Stepwise Replacements in a Nanobody Against an Rrf2 Family Regulator

The target was an Rrf2 family transcriptional regulator from Thermodesulfobacterium.

Target sequence: MEFTAAQDYAIRMVLYLSCIYLYQGKTIASREEICRTMGIPKAFLAKIAQFLEKAGILTIKRGKTGGYQLLKKPSQISLLEVVEAFEGPITFTRCFIKKEQCKRIEFCPVNKVLHEINECFREKLSSYTFDKLAEAEILALKKE

Starting nanobody, numbered sequentially like the target: EVQLVESGGGLVQAGGSLRLSCVASGINYNSDRMAWYRQPPGNERDWVATILKEVGFYADSVKGRFTVSRDNAKNTLYLQMNSLEPEDTATYYCWDVDREIWGQGTLVTVSS

Here is the predicted structure of the unmutated complex.
């Protein structure tokens, strides 16, 4: 299992905005700045930003000083929130989404195990916030 | 309740040095992220430096000239300012990044 390209780029975008907020005294960054710094194709960034704005994670500012700005503090943004902004709750099996299509839902031991694993995975992702991820990022960059 | 008090400002000639201090008060005060900002006369407040634990991050305009540091035993944040230029003239503020608390400011004037 792997994250989609959109999820990977969204994580990069939120991480960058978190780092500049916490360590550079900067609340807003342009599309060009984010794309150049984080290696995000411009074609993806606008779409990613719309999903993140709809999820309440960032806002899009218009005008000559415009760009992208976090809507809440990095400590209030979890990795899970960013990942699920694109396709809703993470699921391993179609039974999680379309229960009517699985005749075995009530008694399937494989489905029960996968549900438990899915909940553990979501809990782990929700435990990581972007203030801690930004801290790890900036310290790693400083070592180089 | 936490209060931040800056000191060490004053008048200095270009090329000179100053060290600013920011003393934090409060029972069990512990903040990993602290910052310095400055407000030049008639301008908006600009970011100068941030410290995370013992690691400093600097605006390009002050890199190599300013050093941020801390003494946790004294709850004090420092800004060592060397090779001062007239453009460094501003009121300097201490900022607790996580608590979002400002100090009252200390004025630095650099004469040419």

All structures and effects described here came from a prediction model and may not reflect real binding.

In the first step, variant L52F, scored against the target, gave a predicted gain in affinity. Both leucine and phenylalanine at this CDR2 position lay against the target's helical residues Y23, E135 and L139, so the broader aromatic ring probably filled the same site better. Although binder R33 lost its salt bridge to E135 and binder W47 lost touch with Y23, the variant became the running best.

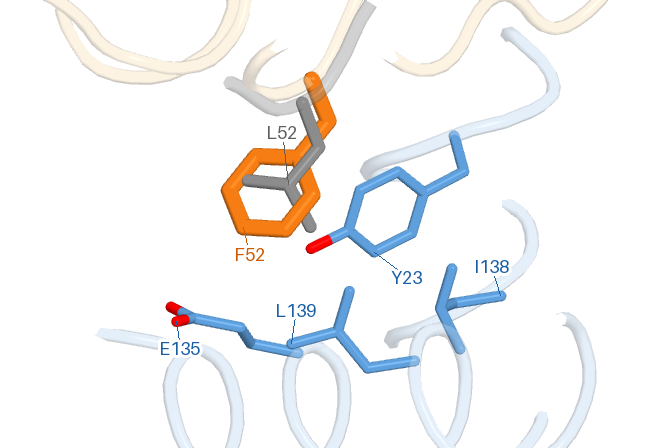
L52F beside target Y23, E135, I138 and L139, with the old side chain gray, the new one orange and target residues blue. Each close-up shows one of several predicted models, with close polar atoms joined by dashes; the text follows the consensus of the predictions, so the two can differ.

F52W and F57L in the binder's CDR2, with R99Y in CDR3, greatly weakened predicted binding. F57 had rested on target Y23, I138 and K142, while R99 only grazed K73. The variant had no reliable placement on the target. Tryptophan may have been too bulky, but the replacements could not be judged separately.

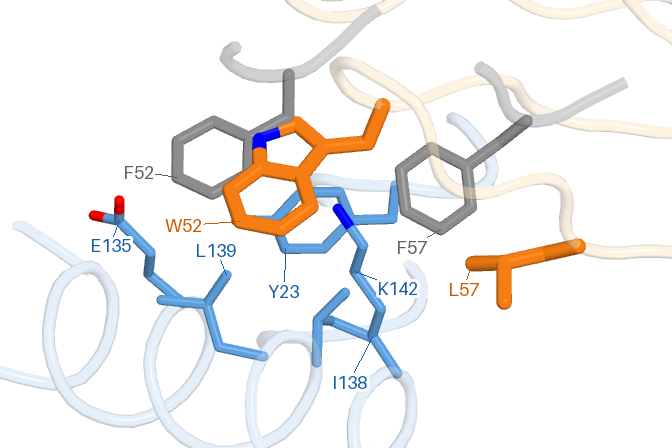
F52W and F57L near target Y23, E135, I138, L139 and K142.

By the model's reckoning, the variant with R33K, V55P and D98Y was a far weaker binder than the running best. R33, in CDR1, had touched target L22 and hydrogen-bonded to Y23; V55 had touched K142; and D98 had formed a backbone hydrogen bond with K73. No convincing complex emerged, perhaps because lysine lacks arginine's flat bonding group or because proline constrained CDR2.

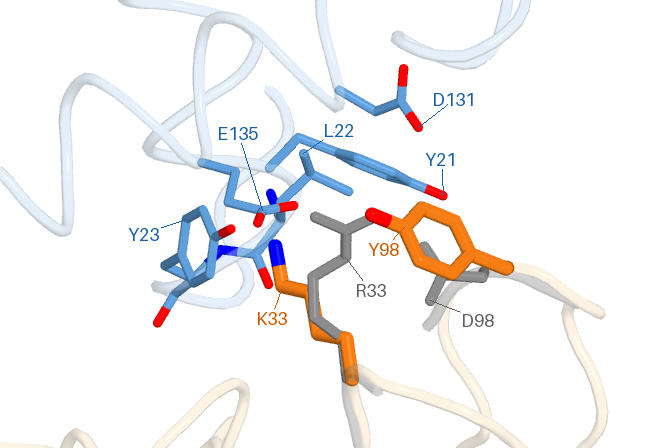
R33K and D98Y overlaid on the earlier pose, near target Y21, L22, Y23, D131 and E135.

The thing to know about V97A was that it sharply weakened the modelled interaction. Valine at this CDR3 position had leaned on target L22, whereas alanine made no lasting contact. Binder E100 gained a salt bridge to K73, but hydrogen bonds from binder R33, D98 and E100 to target Y23, K73 and Y21, respectively, disappeared. The small hydrophobic contact had apparently helped steady its neighbors.

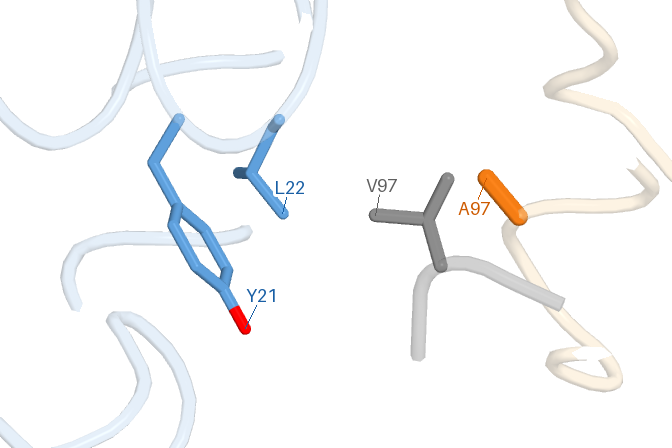
V97A beside target Y21 and L22.

The variant combining T50V, V97I and D98Q showed a large computed loss in affinity and could not be placed with confidence. T50, in CDR2, had sat against target Y23, and valine kept its shape but removed its hydroxyl. With the residues facing target L22 and K73 also changed, the cause remained open.

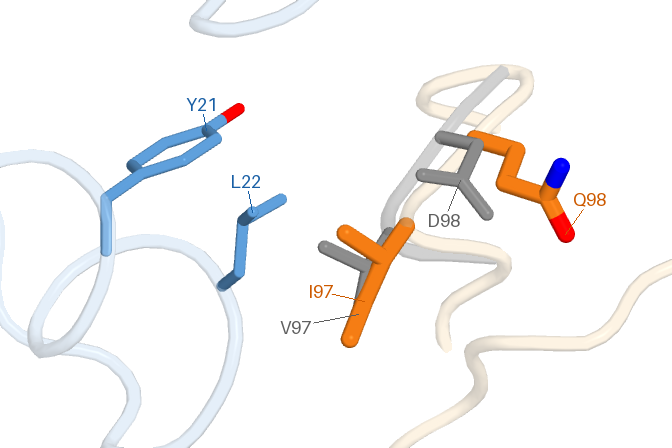
V97I and D98Q overlaid on the earlier pose, near target Y21 and L22.

R33Y, F57Y and E100M in the binder were predicted to weaken binding severely, and they left no dependable pose. E100 had hydrogen-bonded to target Y21, which a methionine side chain could hardly do, while both new tyrosines altered residues touching target Y23. Any of these might have mattered.

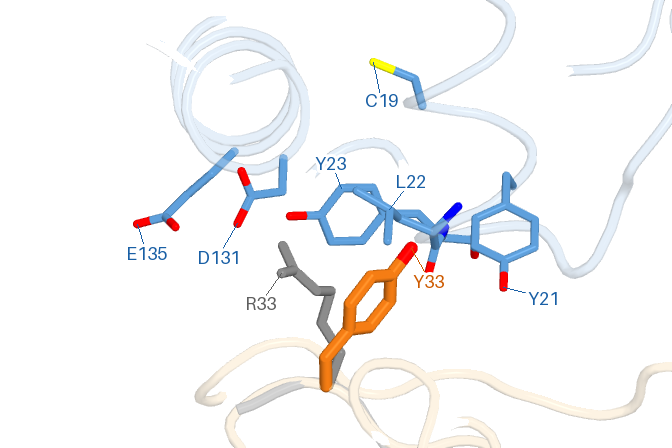
R33Y overlaid on the earlier pose, near target Y21, L22, Y23, D131 and E135.

In the model, the F52V variant bound far more weakly than the running best and had no well-defined position. Valine is hydrophobic but short, and probably could not span target Y23, E135 and L139 as the ring had. Hydrophobicity alone seemed insufficient here.

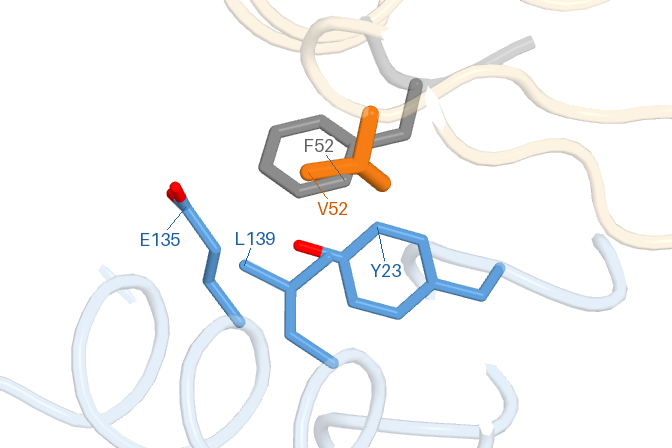
F52V beside target Y23, E135 and L139.

The main point about R33S was that it greatly weakened the predicted interaction, leaving the binding mode unresolved. Serine can form hydrogen bonds, but it likely lacked the reach that had let arginine lie along target L22 and Y23 and bond to the latter.

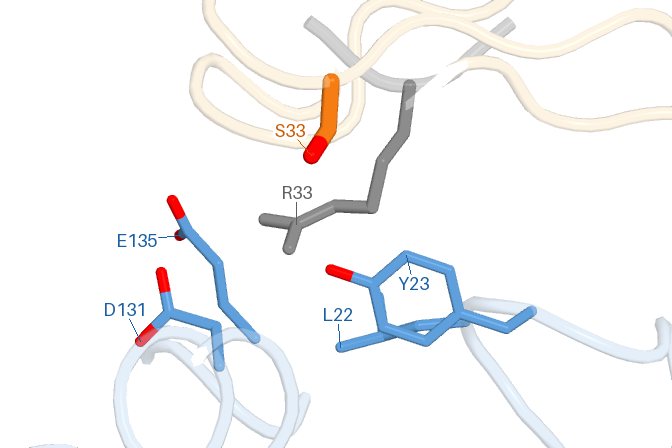
R33S near target L22, Y23, D131 and E135.

The variant carrying F52L, F57L and V97Y gave a predicted loss in affinity. The binder shifted: L52 added target I138 to its contacts, L57 let go of K142, and Y97 met Y23 instead of L22. Binder Y97, W47 and T50 hydrogen-bonded to the backbone of Y23, and R33 traded its bond to Y23 for one to the backbone of L22. Binder W47 left G25, and D98 lost its bond to K73. Undoing the earlier gain at position 52 may have contributed, but the contacts did not settle the matter.

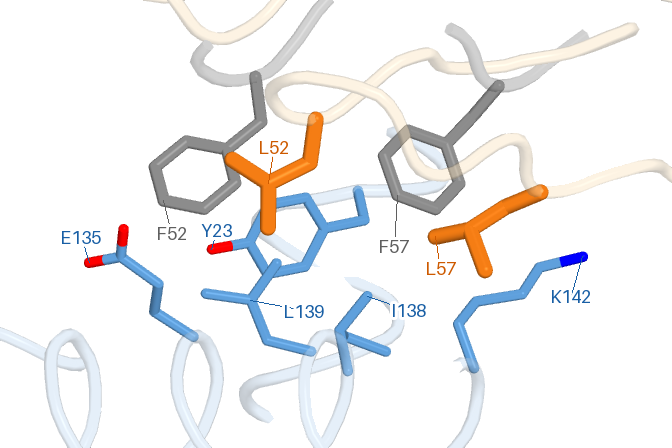
F52L and F57L near target Y23, E135, I138, L139 and K142.

F57I in the binder's CDR2 left predicted binding about as it was. Isoleucine kept target Y23 and I138 but lost K142, suggesting that a ring was dispensable here. The pose shifted, and binder R33 and T50 bonded to the backbones of target L22 and Y23, respectively. In exchange, R33 lost its packing against L22 and its bond to Y23, and binder W47 left G25. The running best, still carrying only L52F, was retained.

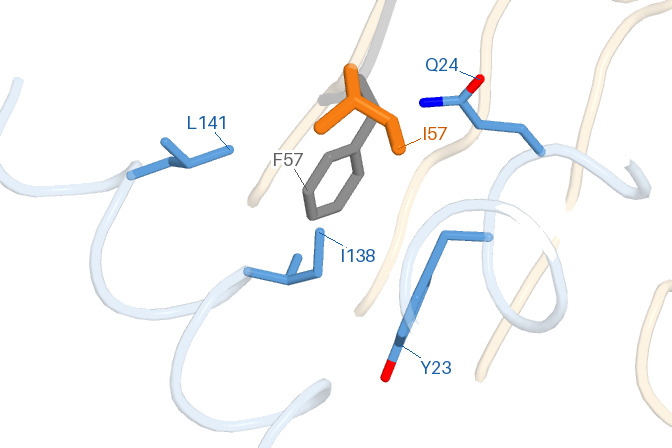
F57I, with the old binder overlaid on the new pose, near target Y23, Q24, I138 and L141.

As the model judged it, the variant with R33E, G56Y and F57L was a much weaker binder than the running best, with no credible pose. Glutamate reversed the charge at position 33 near the target's acidic D131 and E135, while tyrosine added bulk where glycine had only brushed K142. Repulsion and crowding were both plausible, though neither was isolated.

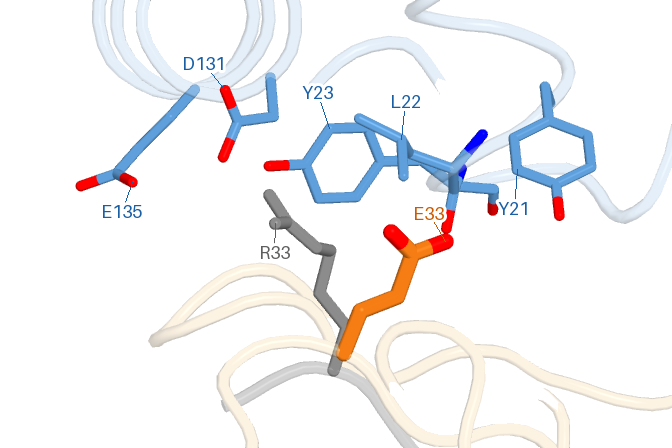
R33E overlaid on the earlier pose, near target Y21, L22, Y23, D131 and E135.

What mattered about F52K was that it drastically weakened the computed interaction. Lysine might in principle have paired with target E135, but no trustworthy complex formed. A flexible, charged chain was presumably a poor substitute for a ring against Y23 and L139.

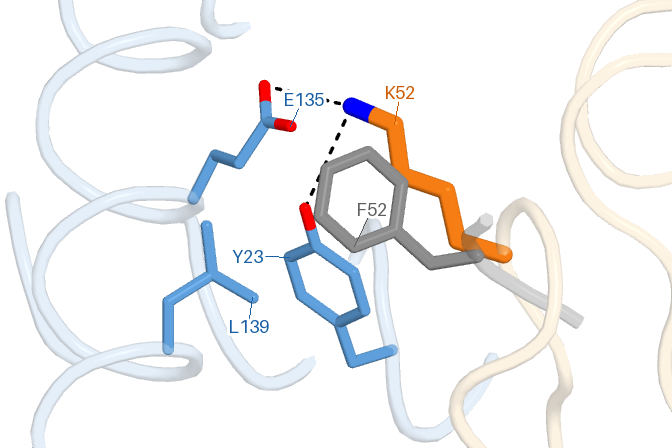
F52K beside target Y23, E135 and L139.

Scored against the target, the variant with F52K, V55D and V97M showed a large predicted drop in affinity, again without a settled pose. Aspartate offered a possible partner for target K142, and methionine a longer chain toward L22, but they did not rescue F52K, which had been very damaging alone.

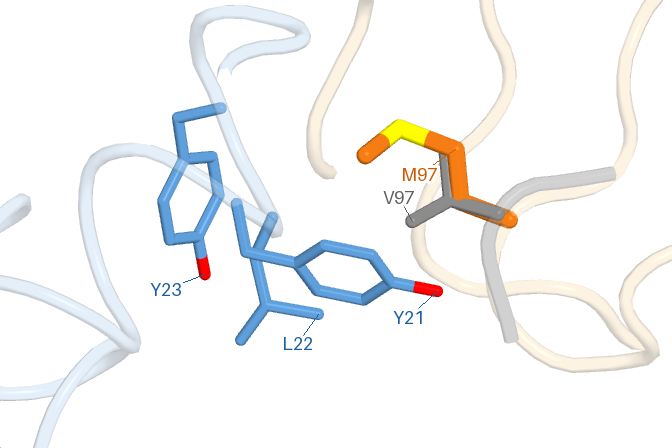
V97M overlaid on the earlier pose, near target Y21, L22 and Y23.

F57I, V97F and R99N in the binder strengthened predicted binding. In a shifted pose, F97 spread across target Y23, Q24 and the loop residue G25, whereas valine had touched L22. I57 kept only I138, and N99 made no steady contact. Binder R33, framework Y37 and T50 gained hydrogen bonds to the backbones of target L22, Q24 and Y23, respectively, although R33 gave up its earlier L22 packing and Y23 bond, and binder W47 left G25. The new ring was a plausible contributor, but was never tested alone. All three replacements joined L52F in the running best.

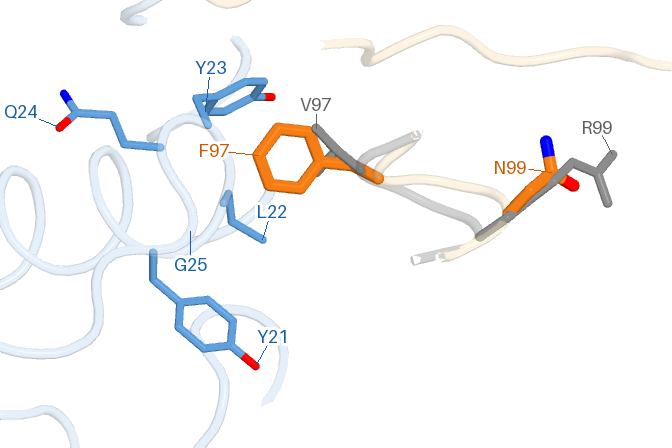
V97F and R99N, with the old binder overlaid on the new pose, near target Y21, L22, Y23, Q24 and G25.

By the model's estimate, the variant with R33K, T50H and E54R bound far more weakly than the new running best and lacked a reliable pose. R33 and T50 had each touched target Y23 and bonded to the target backbone, while E54 had scarcely reached K142. Changing both bonding residues may have spoiled that close fit.

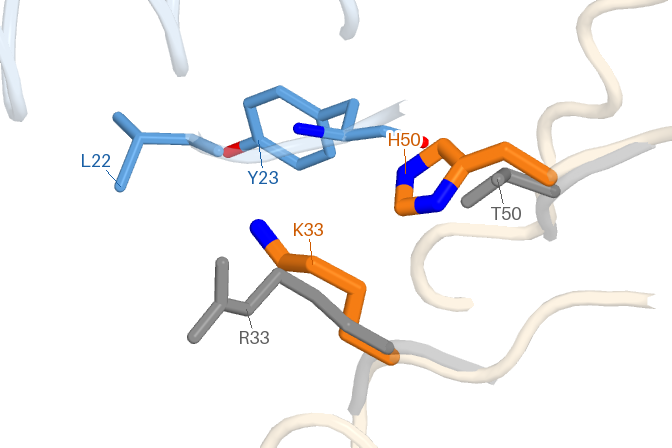
R33K and T50H overlaid on the earlier pose, near target L22 and Y23.

The notable thing about F52N was that it greatly weakened the modelled interaction, leaving no clear placement. F52 now covered target I138 as well as Y23, E135 and L139, and a small polar amide probably could not replace it on this largely nonpolar surface.

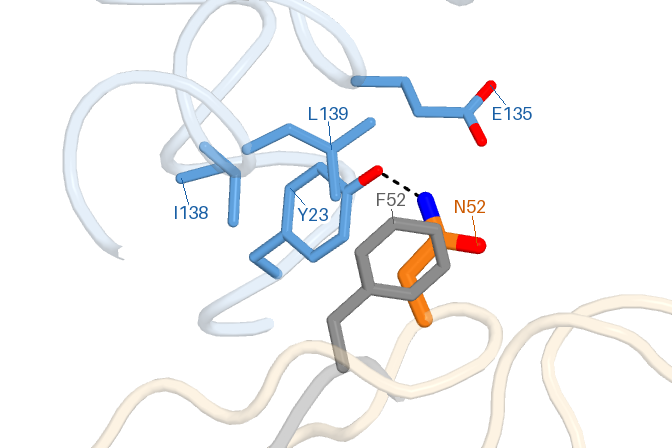
F52N beside target Y23, E135, I138 and L139.

Variant F52K, made from the newer running best, gave a large predicted loss in affinity. This time lysine stayed against target Y23 and formed a salt bridge with E135, but it lost I138 and L139. Although binder K53 picked up L139, the charge pair apparently could not repay the lost hydrophobic packing.

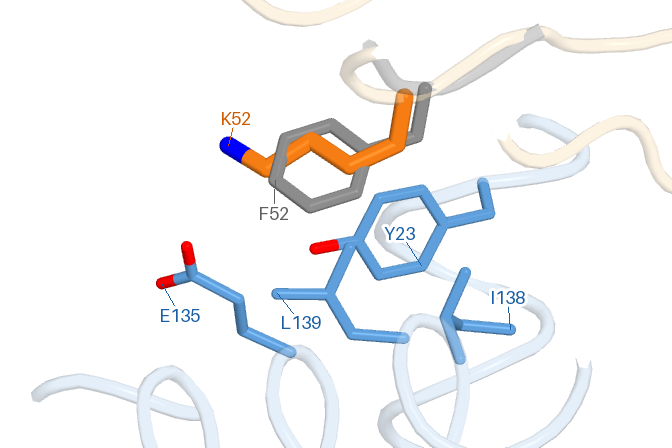
F52K beside target Y23, E135, I138 and L139.

F52D in the binder's CDR2 was computed to weaken binding severely, and no confident arrangement was found. Aspartate removed the ring that had covered target Y23, I138 and L139, and probably added repulsion from E135.

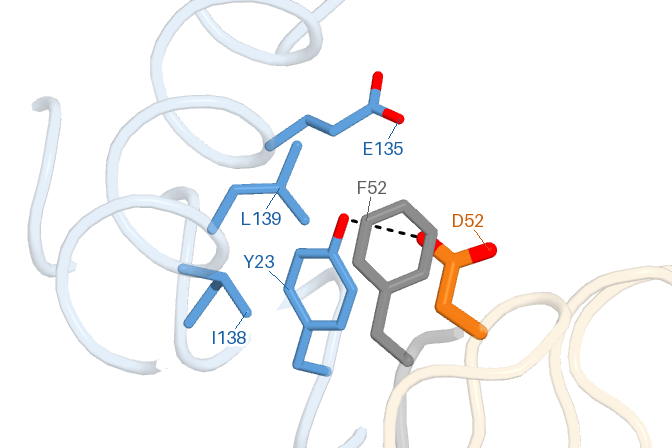
F52D beside target Y23, E135, I138 and L139.

The best design overall carried L52F, F57I, V97F and R99N. It was predicted to bind far better than the starting nanobody, with moderate confidence in its interface.

Final sequence: EVQLVESGGGLVQAGGSLRLSCVASGINYNSDRMAWYRQPPGNERDWVATIFKEVGIYADSVKGRFTVSRDNAKNTLYLQMNSLEPEDTATYYCWDFDNEIWGQGTLVTVSS

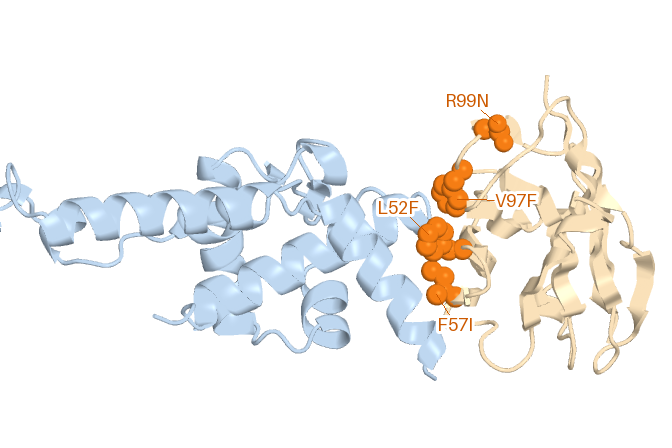
The final complex, with the target pale blue, the binder pale orange and the side chains that differ from the start as orange spheres.

The predictions favored a binder that surrounded target Y23 and covered the helical patch at I138 and L139. Binder position 52 gave the clearest preference: phenylalanine did better than leucine and far better than valine, asparagine, aspartate or lysine. Nonpolar V55 and I57 extended this packing, with isoleucine and phenylalanine about equal at 57. Position 97 appeared to need hydrophobic bulk, and the best design placed phenylalanine there against target Y23, Q24 and G25.

Around these contacts, the favored design used binder R33, T50 and Y37 to hydrogen-bond to the target backbone from L22 to Q24, with framework W47 resting on Q24. The predictions argued against shortening R33 to serine, trimming position 97 to alanine, or trading the ring at position 52 for a small or charged side chain, even one able to form a salt bridge.